Designing a minibinder against the molybdopterin-guanine dinucleotide biosynthesis adapter protein

The target is the molybdopterin-guanine dinucleotide biosynthesis adapter protein, or one domain of it: MVKVLQVVGYKKSGKTTTMNQIIKQLKSLNYHVAVVKHHGEIGGQEIDIPQSRDHITYIESGADESIVQGYQYIHKLRRNAALELEMIINEEVTCKDIVLVEGYKAARYDKIVLYNNEEDKQTLSQLSNIVLMVDTSVDSEAVIYEFIQSWVGDTRETF

The site spans a helix, neighbouring strands and loops, and a strand near the C-terminus. The starting binder has 85 residues: SRKTGTISLRLSPAQAKSPQLREAVFNYFLRQVNRFLVKMGIFPEDQQEYDPAEFEKLIAEGRLEITAEENPDGTLDLTARAKKN

The two are predicted to dock like this:
């Protein structure tokens, strides 16, 4: 079964830094890691992909999927069918050890919650399945590192 | 038969000696115990969140025991033992 962890917080709470730290840690432990991010800009603008108009025009012409092979990376565009996060994880993610999710506050996976002030802490403490609340206004790298070591370590179950 | 079951988690010495990490890992462990109790059929499938009152009820009934044991190497073993009946 794939393991899913969300990293949630408001703007400038350190989500990107924390995501990258966790990715590096998990890769050092030889896990395959996929990332899912919610693009939640008000106004419904698509992600800005400068200089790649052909890629987008193929989708606009009706293609269901467009793949561009670069030197180091593959870029894939797929028509958004308004999928729920669970369906994205099950159907679009191909790398299946661990899925890290940035955002999707309403989803009910294990989540690390980042805050840098008391008001945000109080508001975000109401989210489901919080496994760690982290004050990013102080040095939090070690706390996150040690927690992830435990989170990836399996419990032992005996029946 | 799944009449009884045990779930455990070991904290490293670094986790065990840090009060903040002990609390975070212990709270994580309690959530895993909740999922384990669902797997055993003690909690219904839709009980996804840890509720301290439900755990206290099981403990008072003798159906759940949670222990912490310090080891000589500085690790800490968290164990929950559960009975279906």
């Amino acid at each position: 079964m794939v393991k899913v962890l969300q990293v949630v917080g408001y703007k400038k709470s350190g989500k990107t830094t924390t995501m990258n730290q966790i990715i590096k840690q998990l890769k050092s432990l030889n896990y395959h890691v996929a990332v899912v991010k919610h693009h939640g800009e008000i106004g419904g603008q698509e992600i800005d992909i400068p200089q790649s108009r052909d890629h987008i025009t193929y989708i606009e012409s009706g293609a269901d999927e467009s793949i561009v092979q670069g030197y180091q990376y593959i870029h894939k565009l797929r028509r958004n069918a308004a999928l729920e996060l669970e369906m994205i994880i099950n159907e679009e993610v191909t790398c299946k050890d661990i899925v890290l999710v940035e955002g999707y506050k309403a989803a009910r996976y294990d989540k690390i919650v980042l805050y840098n002030n008391e008001e945000d802490k109080q508001t975000l403490s109401q989210l489901s399945n919080i496994v760690l609340m982290v004050d990013t206004s102080v040095d939090s790298e070690a706390v996150i590192y040690e927690f992830i070591q435990s989170w990836v370590g399996d419990t032992r179950e005996t029946f | 038969s799944r009449k009884t079951g045990t779930i455990s988690l070991r904290l490293s010495p670094a986790q065990a000696k840090s009060p903040q990490l002990r609390e975070a890992v212990f709270n994580y462990f309690l959530r895993q115990v909740n999922r384990f109790l669902v797997k055993m059929g003690i909690f219904p499938e839709d009980q996804q969140e840890y509720d301290p009152a439900e755990f206290e009820k099981l403990i008072a009934e003798g159906r759940l025991e949670i222990t912490a044991e310090e080891n000589p190497d500085g690790t800490l073993d968290l164990t929950a033992r559960a009975k279906k009946n």

All structures and outcomes here come from a structure prediction model rather than measurement, and real binding may differ. Substitutions are always in the binder, and each design is built on and compared with the best so far, called the template.

1. What do R2E, I7M, A14L and R35K do together? Prediction: The design ranks worse. In the template, R2 touches target F159, I7 lies against target T155 and E157, A14 grazes target E146, and R35 forms a salt bridge with target D110. The variant cannot be placed reliably, and no single substitution can be blamed.

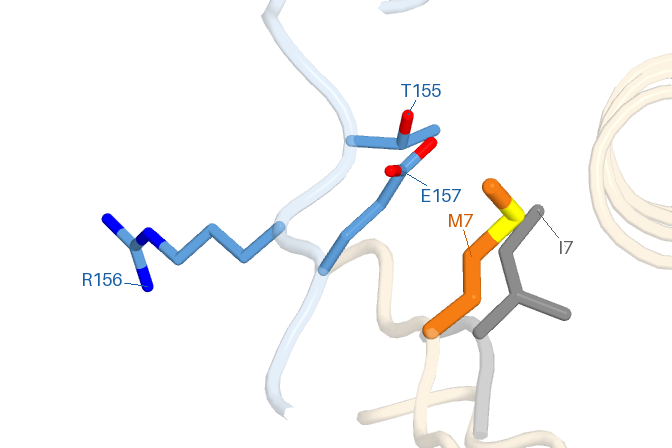
I7M is shown by target T155, R156 and E157, with the old side chain gray, the new one orange and the target blue. Only one of the repeated predictions is pictured each time, with dashes for its possible hydrogen bonds; the discussion ignores those that don't recur across predictions.

2. How does S8T, in the first strand, fare? Prediction: It is tolerated, without displacing the template. Both residues hydrogen-bond to target R156 backbone to backbone, which probably makes the added methyl group unimportant.

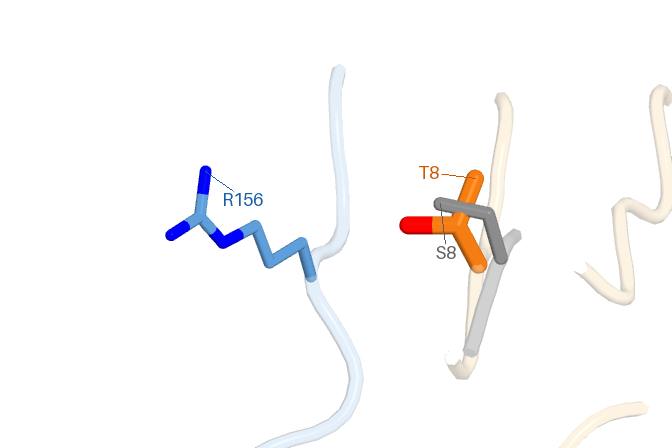
S8T is shown beside target R156.

3. What follows from V25A, in the second helix? Prediction: It underperforms in silico. Valine rests against target S150, whereas alanine yields no dependable binding pose. Removing two methyl groups may leave a gap against the target helix.

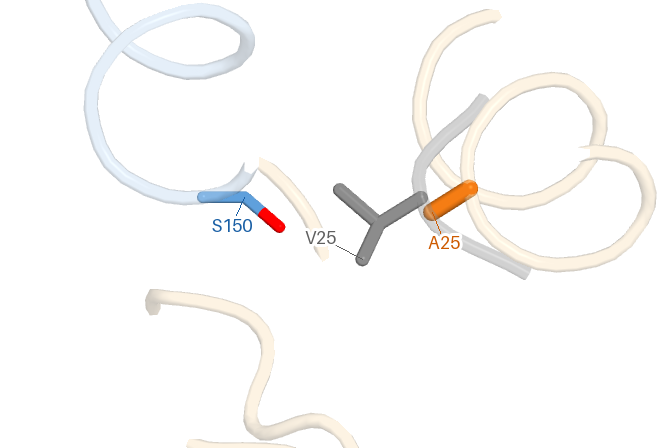
V25A is shown beside target S150.

4. Where does the strand substitution I7D rank? Prediction: Far lower. Isoleucine covers target T155 and E157, and with aspartate the binder's placement becomes uncertain. Lost nonpolar packing and repulsion from E157 are plausible causes.

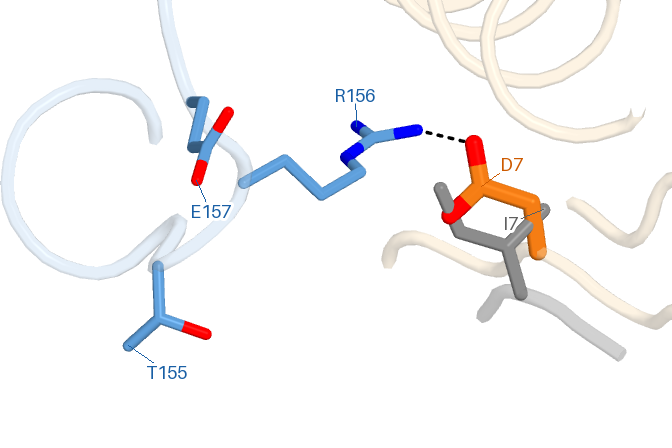
I7D is shown with target T155, R156 and E157.

5. What is the effect of R2V, A24L, Y28Q and K39R? Prediction: The set is predicted to impair binding severely. Beforehand, R2 meets target F159, A24 meets target F147, and K39 pairs with target E157. Y28 nestles against target V131, F147 and W151 and hydrogen-bonds to the W151 backbone. No convincing complex remains. Losing the aromatic ring or crowding position 24 could contribute, but neither is isolated.

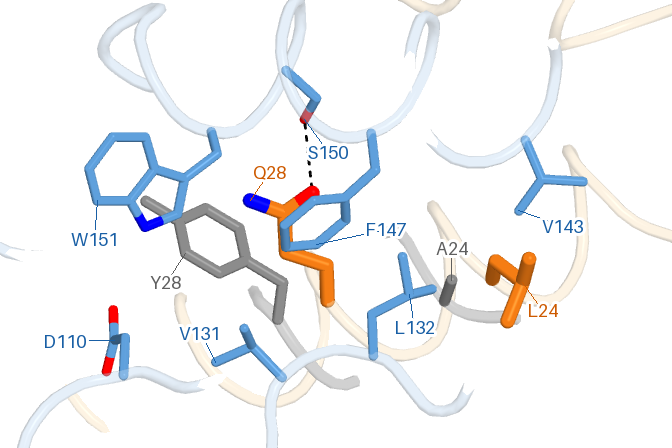
Y28Q and A24L are shown among target residues including V131, F147 and W151.

6. How does the strand substitution L9K compare? Prediction: It ranks far better and becomes the template. Leucine leans on target T155, while lysine lies against target S150 and hydrogen-bonds to its backbone. A long side chain ending in an amine probably suits the exposed carbonyls near the end of the target helix. Elsewhere, binder A14 and A24 gain packing against target E146 and L132 respectively, and binder Q20 bonds to target D139. The gain comes despite losing the Y28 hydrogen bond to target W151 and the R35 salt bridge to target D110.

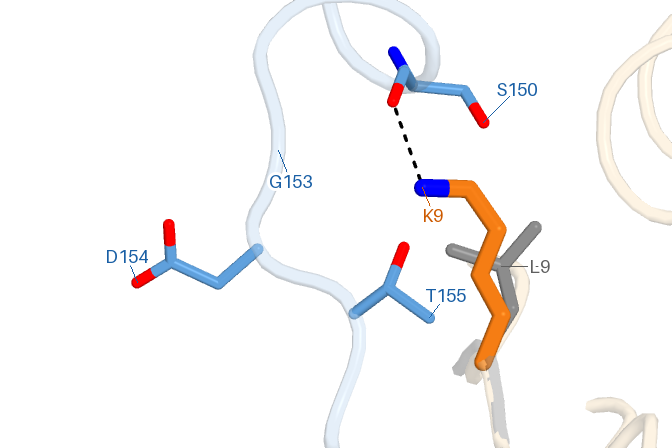
L9K is shown with target S150, G153, D154 and T155.

7. What does S12T do in its loop? Prediction: The rank hardly moves, and the template stays. Either residue only brushes target E146, so this position seems peripheral.

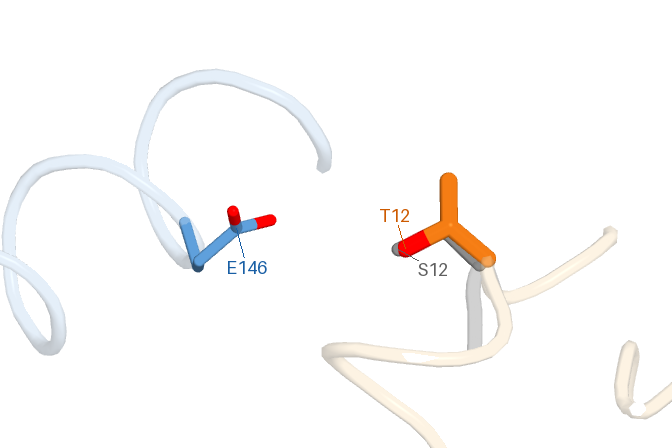
S12T is shown near target E146.

8. How do I7K, Q15R, V25W and R31G fare? Prediction: Together they are predicted to be highly damaging. They replace the residues that pack against target T155 and E157 (I7) and S150 (V25), and those that hydrogen-bond to the target E146 backbone (Q15) and N129 (R31). The new contacts cannot be modelled with confidence. Tryptophan may be too bulky and glycine may loosen the helix, though the effects cannot be separated.

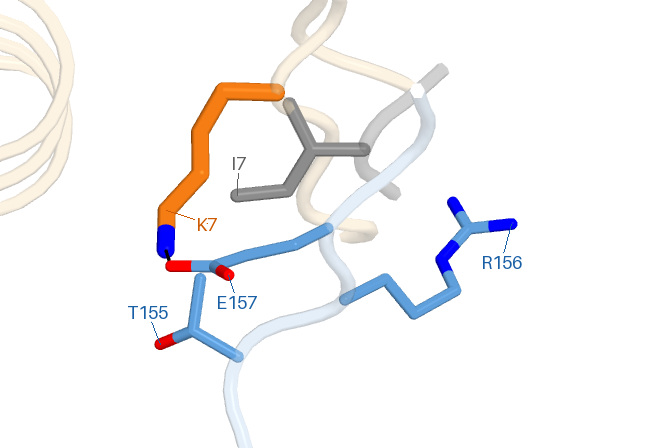
I7K is shown with target T155, R156 and E157.

9. What comes of T6I, in the first strand? Prediction: It ranks about level and is not kept. The main-chain hydrogen bond to target T158 persists, perhaps because both beta-branched residues suit a strand.

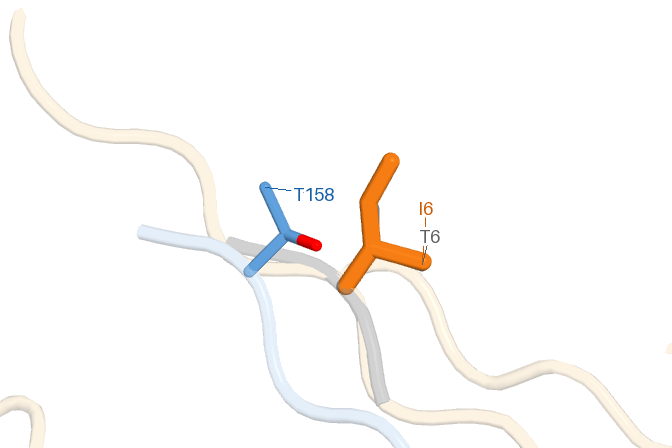
T6I is shown beside target T158.

10. Where does a design with K9L, Q32H, F36W and K39Y rank? Prediction: Far worse. In the template, K9 and Q32 hydrogen-bond to target S150 and T155 respectively, F36 lies over target E157 and F159, and K39 pairs with target E157. The variant has no reliable pose. Undoing L9K probably costs something, but leucine allows a pose in the starting design, so the other substitutions likely contribute.

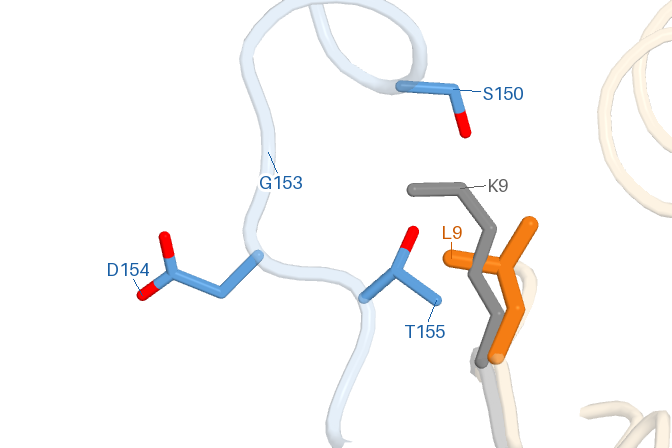
K9L is shown with target S150, G153, D154 and T155.

11. What happens with F36L, in the second helix? Prediction: The design ranks lower. Leucine keeps the contact with target F159 but loses E157, suggesting that the broader ring is needed to span both. New packing of binder K39 against target F159 does not make up the difference.

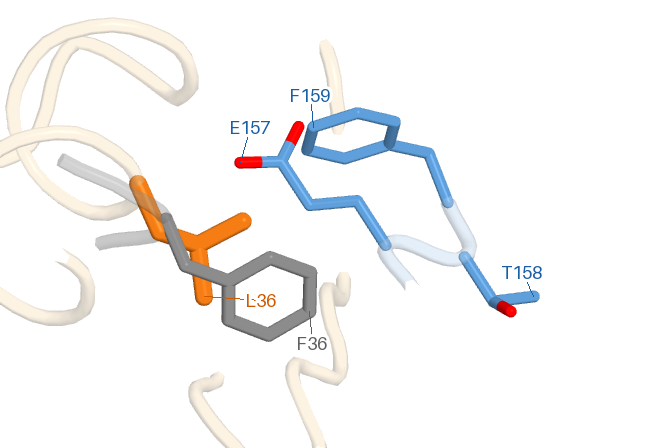
F36L is shown with target E157, T158 and F159.

12. How does A24R, in the same helix, perform? Prediction: It underperforms by a wide margin. Alanine tucks against target L132 and F147, and arginine leaves the complex ill-defined. This nonpolar patch seems to have little room for a long, charged side chain.

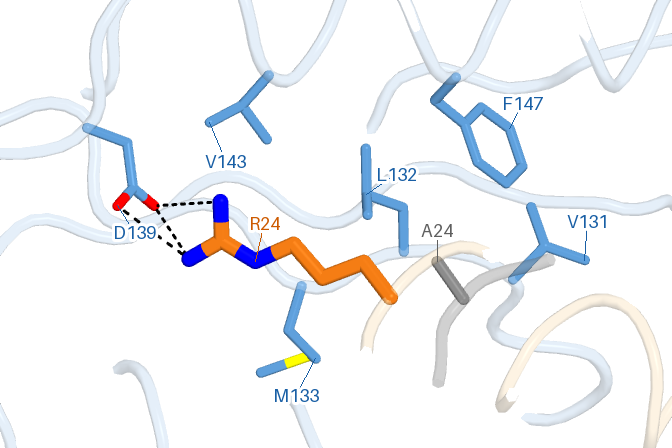
A24R is shown among target residues including L132, V143 and F147.

13. What results from S8T, A14I, A24G and V25I? Prediction: The design outperforms the template in silico, and all four are carried forward. T8 keeps the backbone bond to target R156, and I14, like alanine, contacts target E146. G24 gives up alanine's packing and only skims target V131, L132 and F147, while I25 reaches target F147 as well as S150. Binder Q15 gains a hydrogen bond to target E146, and binder Y28 regains its bond to the target W151 backbone. Shifting bulk from position 24 to 25 may seat the helix better, but only S8T is tested alone, and it is neutral on the earlier template.

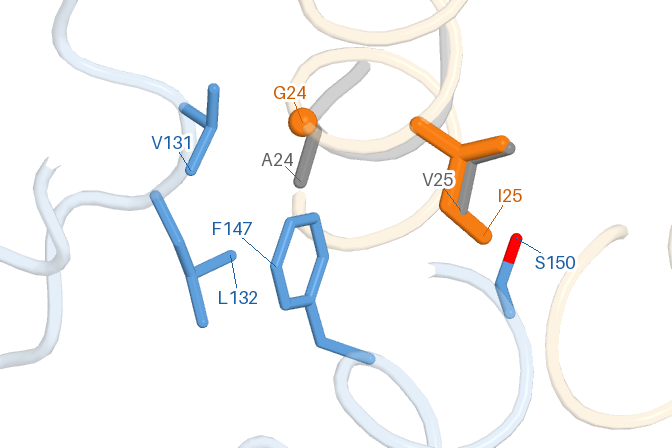
A24G and V25I are shown with target V131, L132, F147 and S150.

14. What does M40S do, late in the second helix? Prediction: It is tolerated but not adopted. Serine loses most of methionine's contact with target F159, which binder R2 also leaves, and binder Q15 stops packing against target E146. New packing of binder K39 against target F159, and binder E49 against target R108, may compensate.

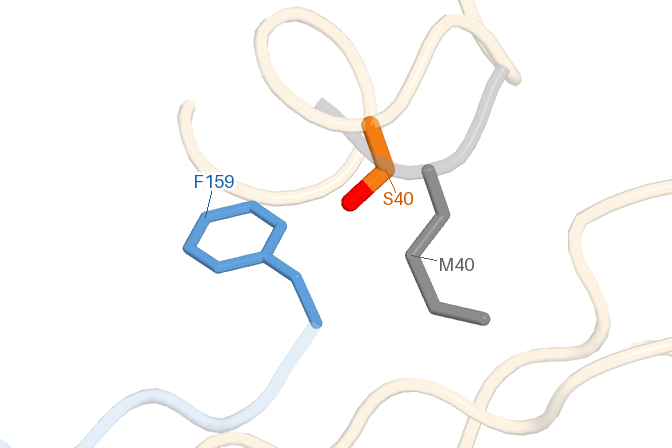
M40S is shown beside target F159.

15. How do T8H, L21M, K39V and M40L compare? Prediction: The design ranks far lower. In the template, T8 pairs with target R156, L21 sits against target V143, E146 and F147, K39 forms a salt bridge with target E157, and M40 touches target F159. No trustworthy arrangement emerges for the variant. Valine cannot keep the salt bridge, but the cause remains unresolved.

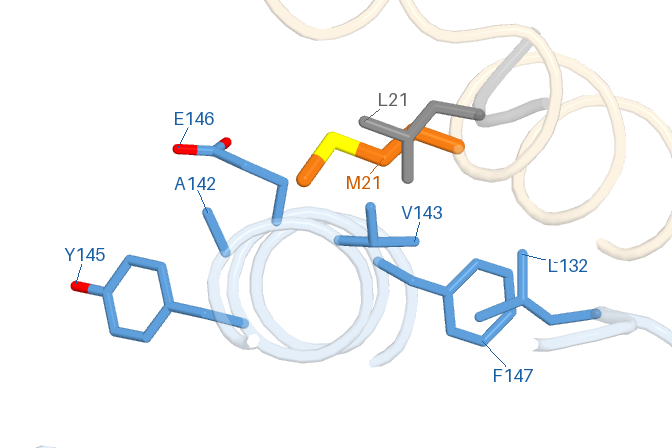
L21M is laid onto the template's pose, near target V143, E146 and F147.

The best overall is design 13, which carries S8T, L9K, A14I, A24G and V25I and ranks far better than the start, with a confidently predicted interface: SRKTGTITKRLSPIQAKSPQLREGIFNYFLRQVNRFLVKMGIFPEDQQEYDPAEFEKLIAEGRLEITAEENPDGTLDLTARAKKN

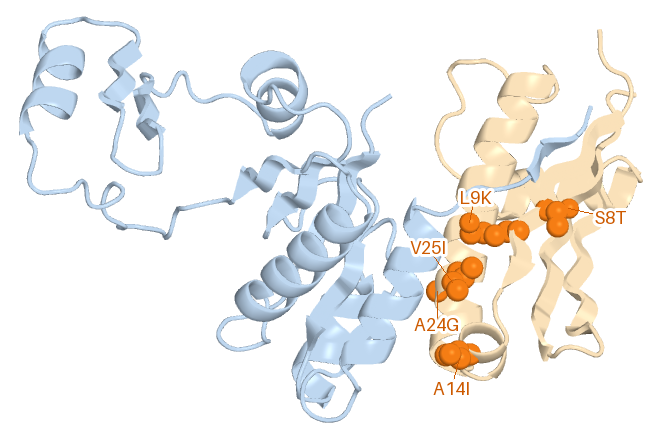
The final complex is shown with the target pale blue, the binder pale orange and side chains that differ from the start as orange spheres.

The predictions favor a binder strand that pairs with target R156 and T158 through the backbone at positions 8 and 6, where the side chains have some freedom. That strand does best with isoleucine at 7 and, most clearly, lysine at 9 reaching the target S150 backbone.

In the binder's second helix, they favor a very small residue at 24, a branched nonpolar one at 25 and phenylalanine at 36, while methionine at 40 appears dispensable. Binder L21, Y28 and K39 supply nonpolar packing, an aromatic contact and a salt bridge, although none is tested alone. The predictions argue against aspartate at 7, arginine at 24, and smaller side chains at 25 or 36.